The site on this bacterial HTH MerR-type domain-containing protein poses a problem of mixed chemistry. Exposed tyrosines and a leucine offer surface to bury, but they lie among arginines, a lysine and acidic side chains, so a binder must cover the nonpolar patch while accommodating charges of both signs. Every structure and binding outcome described here is computed, not measured.

Target sequence: MLSIGTLSRRTGTKVQTIRYYEEIGLMNEARRTAGGQRRYVEKDLHRLAFIRHSRQLGFSLDSIRELLDLSDNPSQSCAEADSIARRQLRQVEQRIKRLQALKKELKRMVADCQGDSVVECKVLEVLRDHSACLTEHNEIGT

Starting 66-residue minibinder: SEERERLRELLRRLQETGDPEVAEEIFEYFLENFNDPEDFSIAEELRNGGEDLEDIIKFFEFFLED

Modelled complex:
């Protein structure tokens, strides 16, 4: 039996976040000792590690729920899990493309900054005009 | 901490009013003042996903537990 503190240390997931995942149904409810302390088994550790790794890869909570539901019902087709992963890969590729575009714009602004004052500075001019520099703030990703 | 106490005050206001503007103020304050990457990403997902106020309140209640 594992404590919630051990789960937290082994996965890098804060105790509060583990409790939140229990509340929203991503983690199963913990067993309790007579003293009221949460206790977990190795299956719970593996489930939390899966959630943590999936979050690090940028999967949404909804996508993780879908993946966990598939894992809980092993007779289901692997094609659904493949579809979820391909959607995530496409999203990652889109973020990379946007970050590369941002990198090019910043390089251009740095190269174009020729002014002697803040008023003449191209970097500040472009940042004041959000539509010209950072086409969308969500392009930077997480 | 002062940051956690301010967040508790904002959460209490959200619970009392149900005002989406207060929810937005909570997200802005949280994302500016707390830096755990996993919490940050969950908060961003809740903010952008159009979640019910009940679900937003739930996350911050758990975050603020000792």

The binder approaches with helices 3 and 4 and their adjoining loops. Each design is compared with the parent, the best design up to that point. Replacements are always in the binder, and target residues are identified as such.

## Design 1: F62H, E65A

F62 rests against target R19, Y20 and E23, while E65 forms a salt bridge with target R19 and a backbone hydrogen bond to target Q16. The design underperforms in silico. H62 keeps the same neighbors, but A65 makes no lasting contact, and several polar contacts elsewhere disappear. The lost salt bridge is a plausible cause, though neither replacement is tested alone.

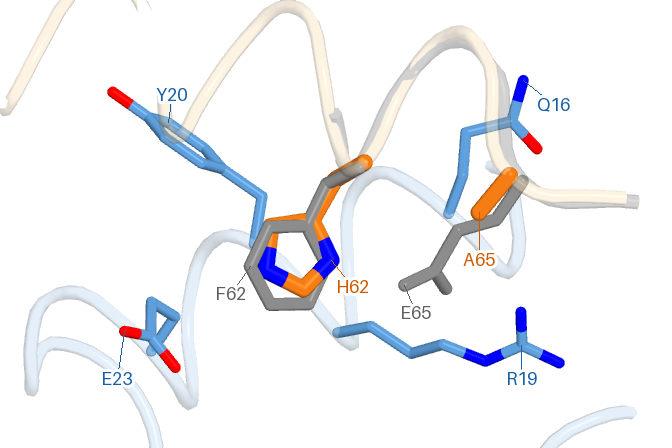
F62H and E65A, with old side chains in gray, new ones in orange, and target Q16, R19, Y20 and E23 in blue. In every panel, a dashed line is a polar contact in that particular model; the description keeps to bonds found in a majority of the models.

## Design 2: E45F, L46I, F59L

E45 pairs with target R55, lies against target S60 and L61, and hydrogen-bonds to the L61 backbone. F59 leans on target Y20, which L46 only grazes. Predicted binding is greatly reduced, and no reliable complex emerges. Phenylalanine cannot reproduce the polar bonds of E45, although the other replacements may contribute.

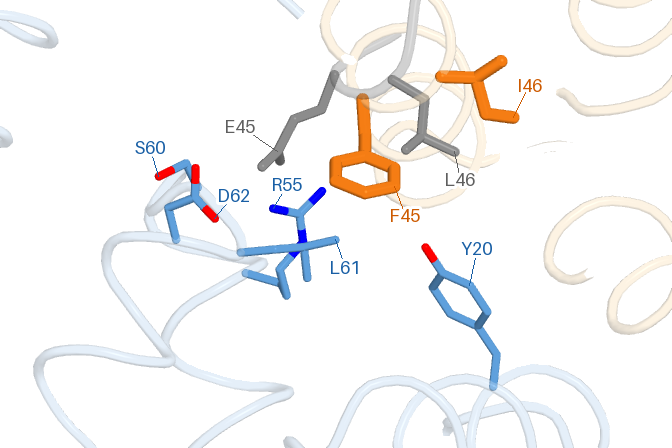
E45F and L46I, overlaid on the parent's pose near target Y20, R55, S60 and L61.

## Design 3: G49K

G49, in helix 3, has no persistent contact with the target. The lysine version is predicted to bind better and becomes the parent. K49 forms a salt bridge with target D62, which probably explains the gain; lysine also suits a helix better than glycine does.

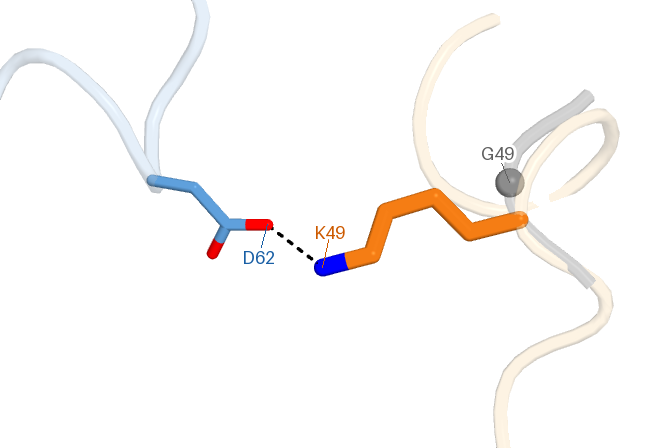
G49K beside target D62.

## Design 4: E38S, E45R, E65D

These glutamates pair with target R52, R55 and R19, respectively, and E38 also hydrogen-bonds to target Y21. The design underperforms severely in silico, with no dependable placement. Serine removes one negative charge and arginine reverses another, both likely costly opposite target arginines.

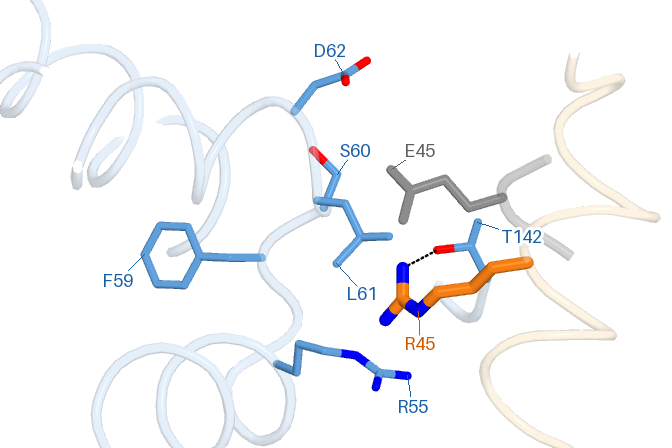
E45R with target R55, S60, L61 and D62.

## Design 5: E45A

Here only E45 changes, the residue linking target R55 to the L61 backbone. The modelled interface deteriorates sharply, leaving the binding position uncertain. Alanine is small and favors helices, so a clash or a broken helix is unlikely. The glutamate's own contacts appear to be necessary.

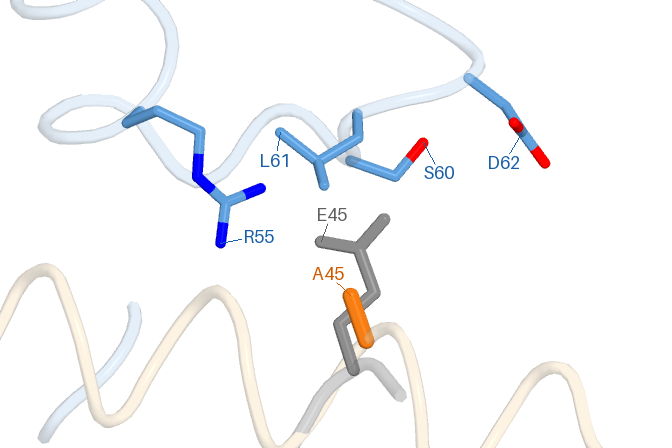
E45A near target R55, S60 and L61.

## Design 6: E65D

E65, in the binder's terminal loop, pairs with target R19. With aspartate, predicted binding is essentially unchanged, and the parent stays. D65 keeps the salt bridge, suggesting that this loop can accommodate a shorter acid.

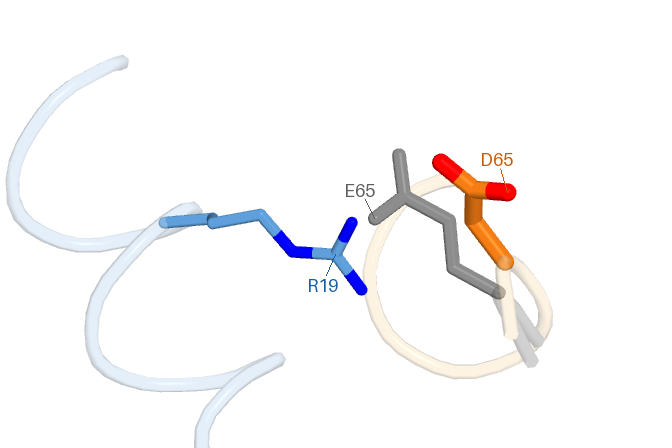
E65D beside target R19.

## Design 7: E38R, E45L

E38 engages target Y21 and R52, and E45 engages target R55, S60 and L61. This design is predicted to bind far worse and has no trustworthy pose. R38 would face a like charge, while leucine supplies bulk without a carboxylate. Losing E45 could account for the result by itself.

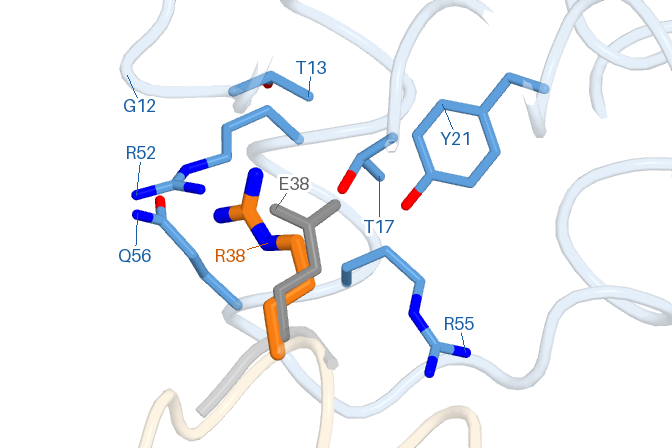
E38R, superimposed on the parent's pose near target Y21, R52 and R55.

## Design 8: I42L, K49R, F59R

I42 sits against target Y20 and Y21, K49 pairs with target D62, and F59 contacts target Y20. Predicted binding is much reduced, and the complex cannot be placed with confidence. Putting a charge where an aromatic ring covers tyrosine is the most drastic change, but the two conservative replacements cannot be cleared.

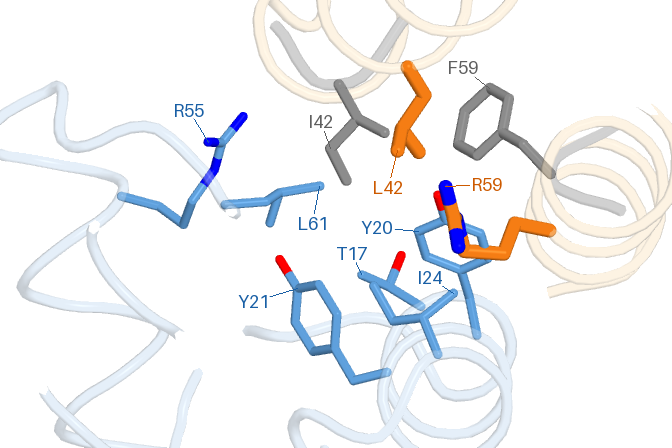
I42L and F59R, laid over the parent's pose near target Y20, Y21 and L61.

## Design 9: K58I

K58 lies along target E23 and forms a salt bridge with it. The design performs about as well as the parent in silico and is not carried forward. I58 contacts target Y20 instead, while D39 loses its hydrogen bond to target T17 and I42 its contact with target Y21. New nonpolar packing may offset these losses.

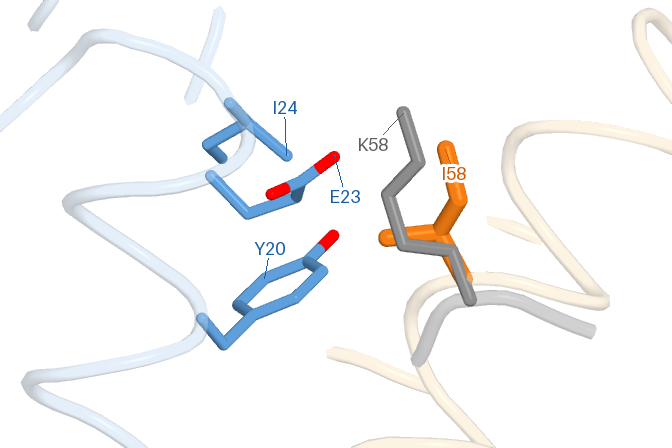
K58I with target Y20, E23 and I24.

## Design 10: L53V, F62H

L53 makes no regular target contact, and F62 covers target R19, Y20 and E23. The design outperforms the parent in silico, so both replacements are kept. H62 retains the packing and adds a hydrogen bond to target E23, although the K58 salt bridge to that residue is lost. V53 stays off the interface. Histidine may suit this partly polar patch, but the credit cannot be divided. Its success alongside E65 points toward E65A as the liability in design 1.

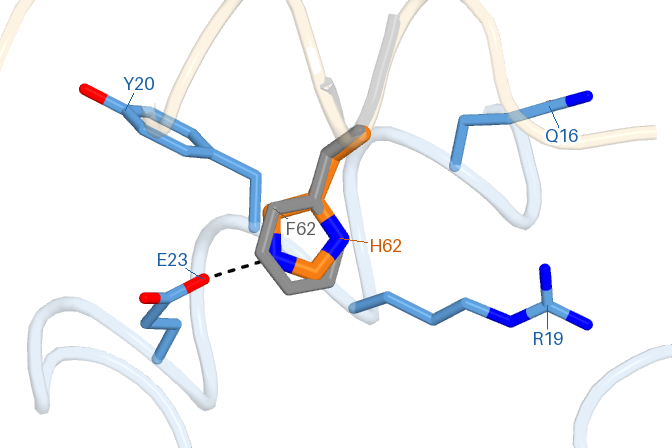
F62H among target Q16, R19, Y20 and E23.

## Design 11: H62Y, E65A

H62 touches target R19, Y20 and E23, hydrogen-bonding to the last, and E65 engages target Q16 and R19. The modelled interface deteriorates greatly. Y62 reproduces the histidine's contacts and K58 regains its salt bridge, but A65 merely brushes target Q16. Suspicion again falls on the missing acid, though the larger ring could also matter.

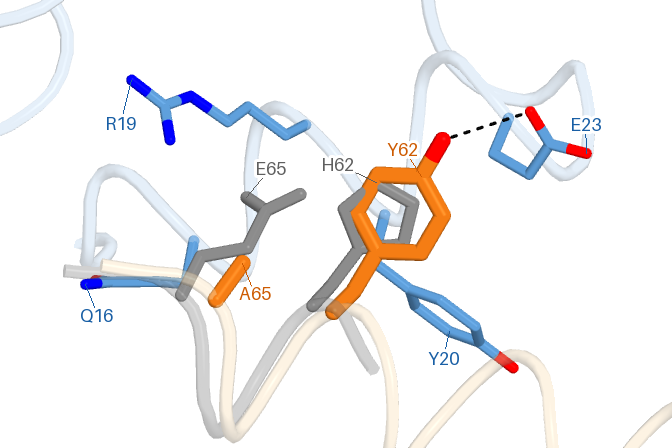
H62Y and E65A near target Q16, R19, Y20 and E23.

## Design 12: E38T, E45L

E38 and E45 neutralize target R52 and R55, with E45 also bonding to the target L61 backbone. The design falls far below the parent in silico, yielding no credible complex. Neither new side chain can form a salt bridge, and the loss of E45 is again a likely cause.

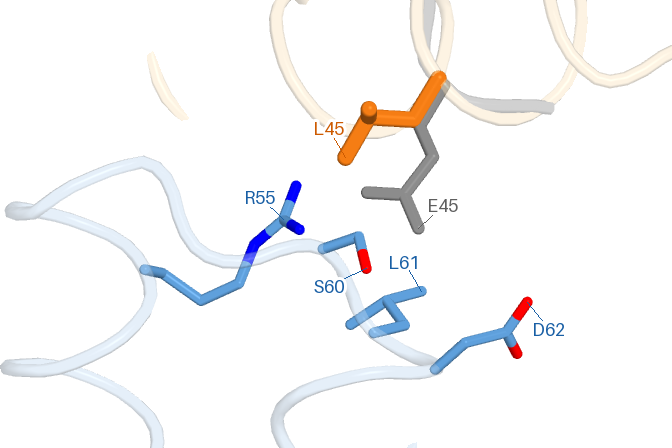
E45L, placed on the parent's pose beside target R55, S60 and L61.

## Design 13: D36H, E38Y, F59W

D36 pairs with target K14, E38 pairs with target R52, and F59 lies on target Y20. The design is predicted to bind much worse. H36 still touches target K14, and W59 target Y20. Y38 nestles against target T17, R52 and R55 and hydrogen-bonds to target Y21. Two salt bridges are gone, however, and aromatic packing seems a poor substitute near these positive charges.

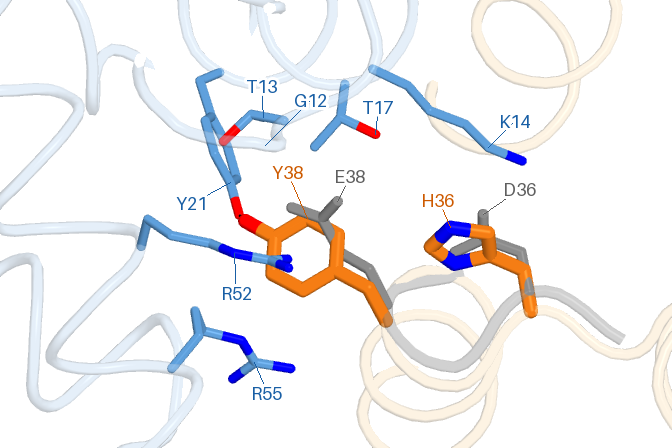
E38Y and D36H with target K14, T17, Y21, R52 and R55.

## Design 14: D36Y, F63E

D36 forms a salt bridge with target K14, while F63 only skims target K14 and Q16. Predicted binding is strongly reduced. Y36 lies against the lysine and E63 takes over the salt bridge, so the contacts do not readily explain the drop. The position of the acid may matter, or F63 may support the binder's own fold.

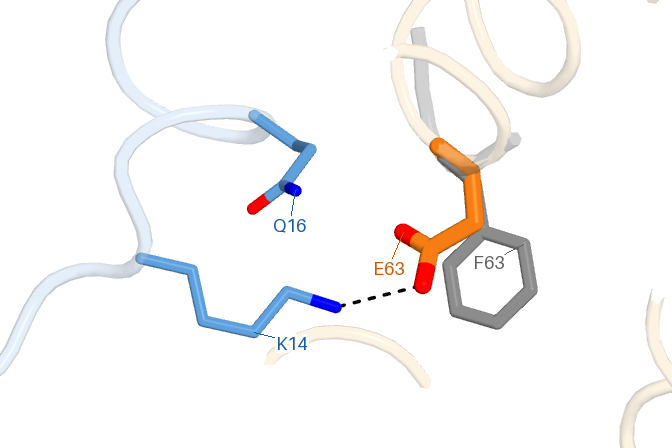
F63E near target K14 and Q16.

## Design 15: E21R, L31F, R47H

E21 and L31 in helix 2 and R47 in helix 3 have no sustained target contacts. Predicted binding is improved, and all three replacements pass into the parent. The new residues also stay clear of the target, but E38 now touches and hydrogen-bonds to target T17. A subtle repositioning is possible, though no single replacement can be credited.

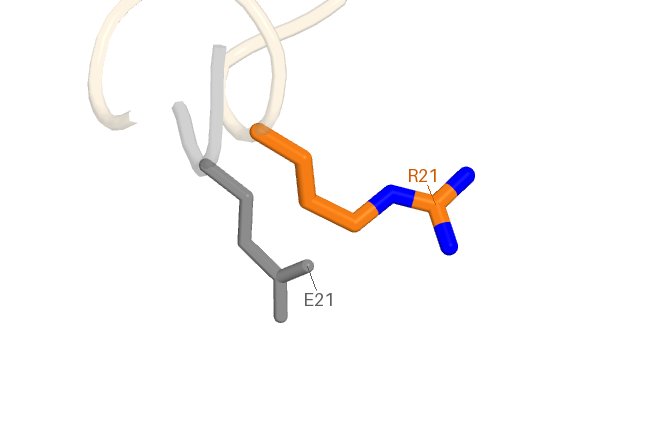
E21R, with no target residue near enough to be drawn.

## Design 16: F30I

F30, in helix 2, makes no steady contact with the target. The design underperforms by a wide margin in silico. I30 makes none either, so interface contacts offer no explanation. The smaller, branched side chain may disturb the packing that supports the binding helices.

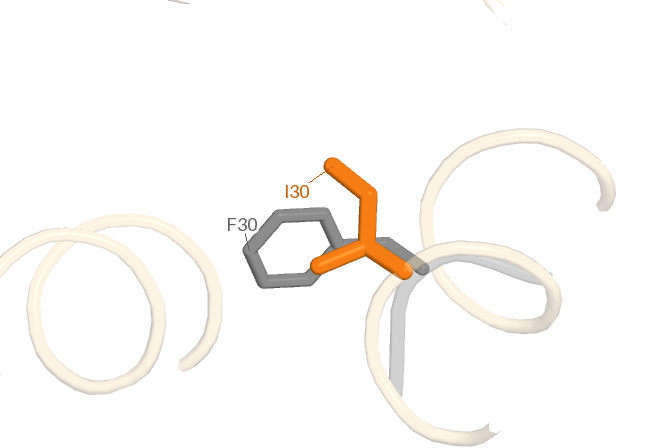
F30I, with no target residue within drawing range.

## Design 17: H62E, D66Y

H62 rests on target R19, Y20 and E23, and terminal D66 lightly touches target Q16 and R19. The design is predicted to bind far worse, with no well-defined pose. Glutamate would remove the ring from target Y20 and bring a like charge near target E23, although D66Y may share the blame.

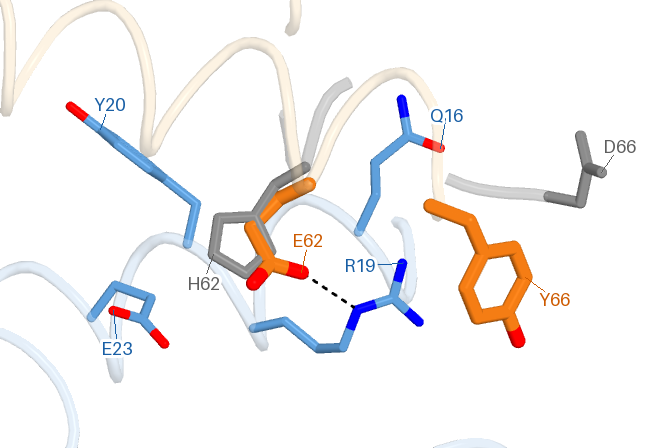
H62E and D66Y with target Q16, R19, Y20 and E23.

## Design 18: E45R

E45 still pairs with target R55, touches target S60 and bonds to the target L61 backbone. Predicted binding is drastically reduced, and no convincing complex forms. Arginine would repel target R55 and cannot accept a backbone hydrogen bond. Together with E45A, this suggests that a long polar side chain is no substitute for the carboxylate.

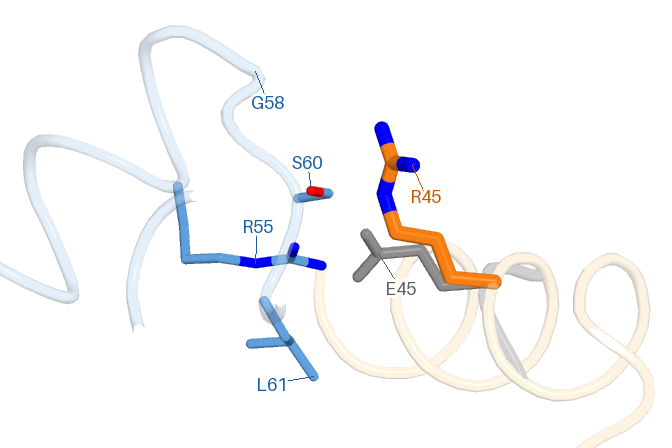
E45R, overlaid on the parent's pose near target R55, S60 and L61.

## What the predictions favor

The best design overall is design 15, which carries E21R, L31F, R47H, G49K, L53V and F62H. It has a confidently modelled interface and is predicted to bind far better than the starting design.

Final sequence: SEERERLRELLRRLQETGDPRVAEEIFEYFFENFNDPEDFSIAEELHNKGEDVEDIIKFFEHFLED

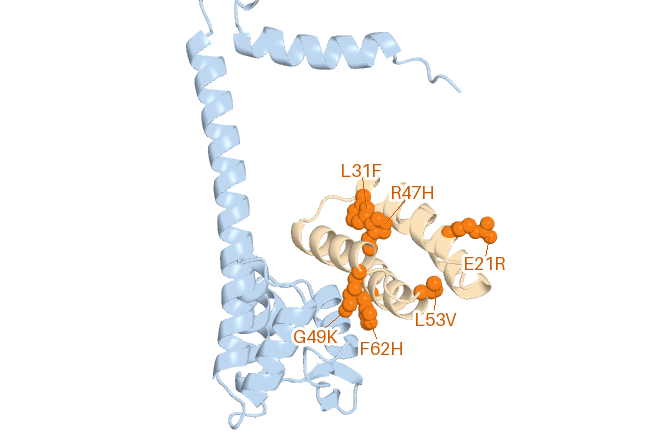
The final complex, with the target in pale blue, the binder in pale orange, and side chains that differ from the start as orange spheres.

Above all, the predictions favor glutamate at binder position 45, where it meets both target R55 and the L61 backbone. They also favor an acid at 65, either glutamate or aspartate, opposite target R19, and lysine at 49 opposite target D62. D36 and D39 face target K14, and E38 faces target R52. The case for these three acids is less direct, since D36 and E38 change only alongside other residues and D39 is never varied.

Around target Y20, the favored arrangement is nonpolar I42 and F59 with a ring at 62, histidine in the best design. Position 58 tolerates lysine or isoleucine. The predictions argue against removing or reversing the acids that face the target's positive charges, against placing charges at 59 or 62, and against treating a residue such as F30 as expendable because it does not touch the target.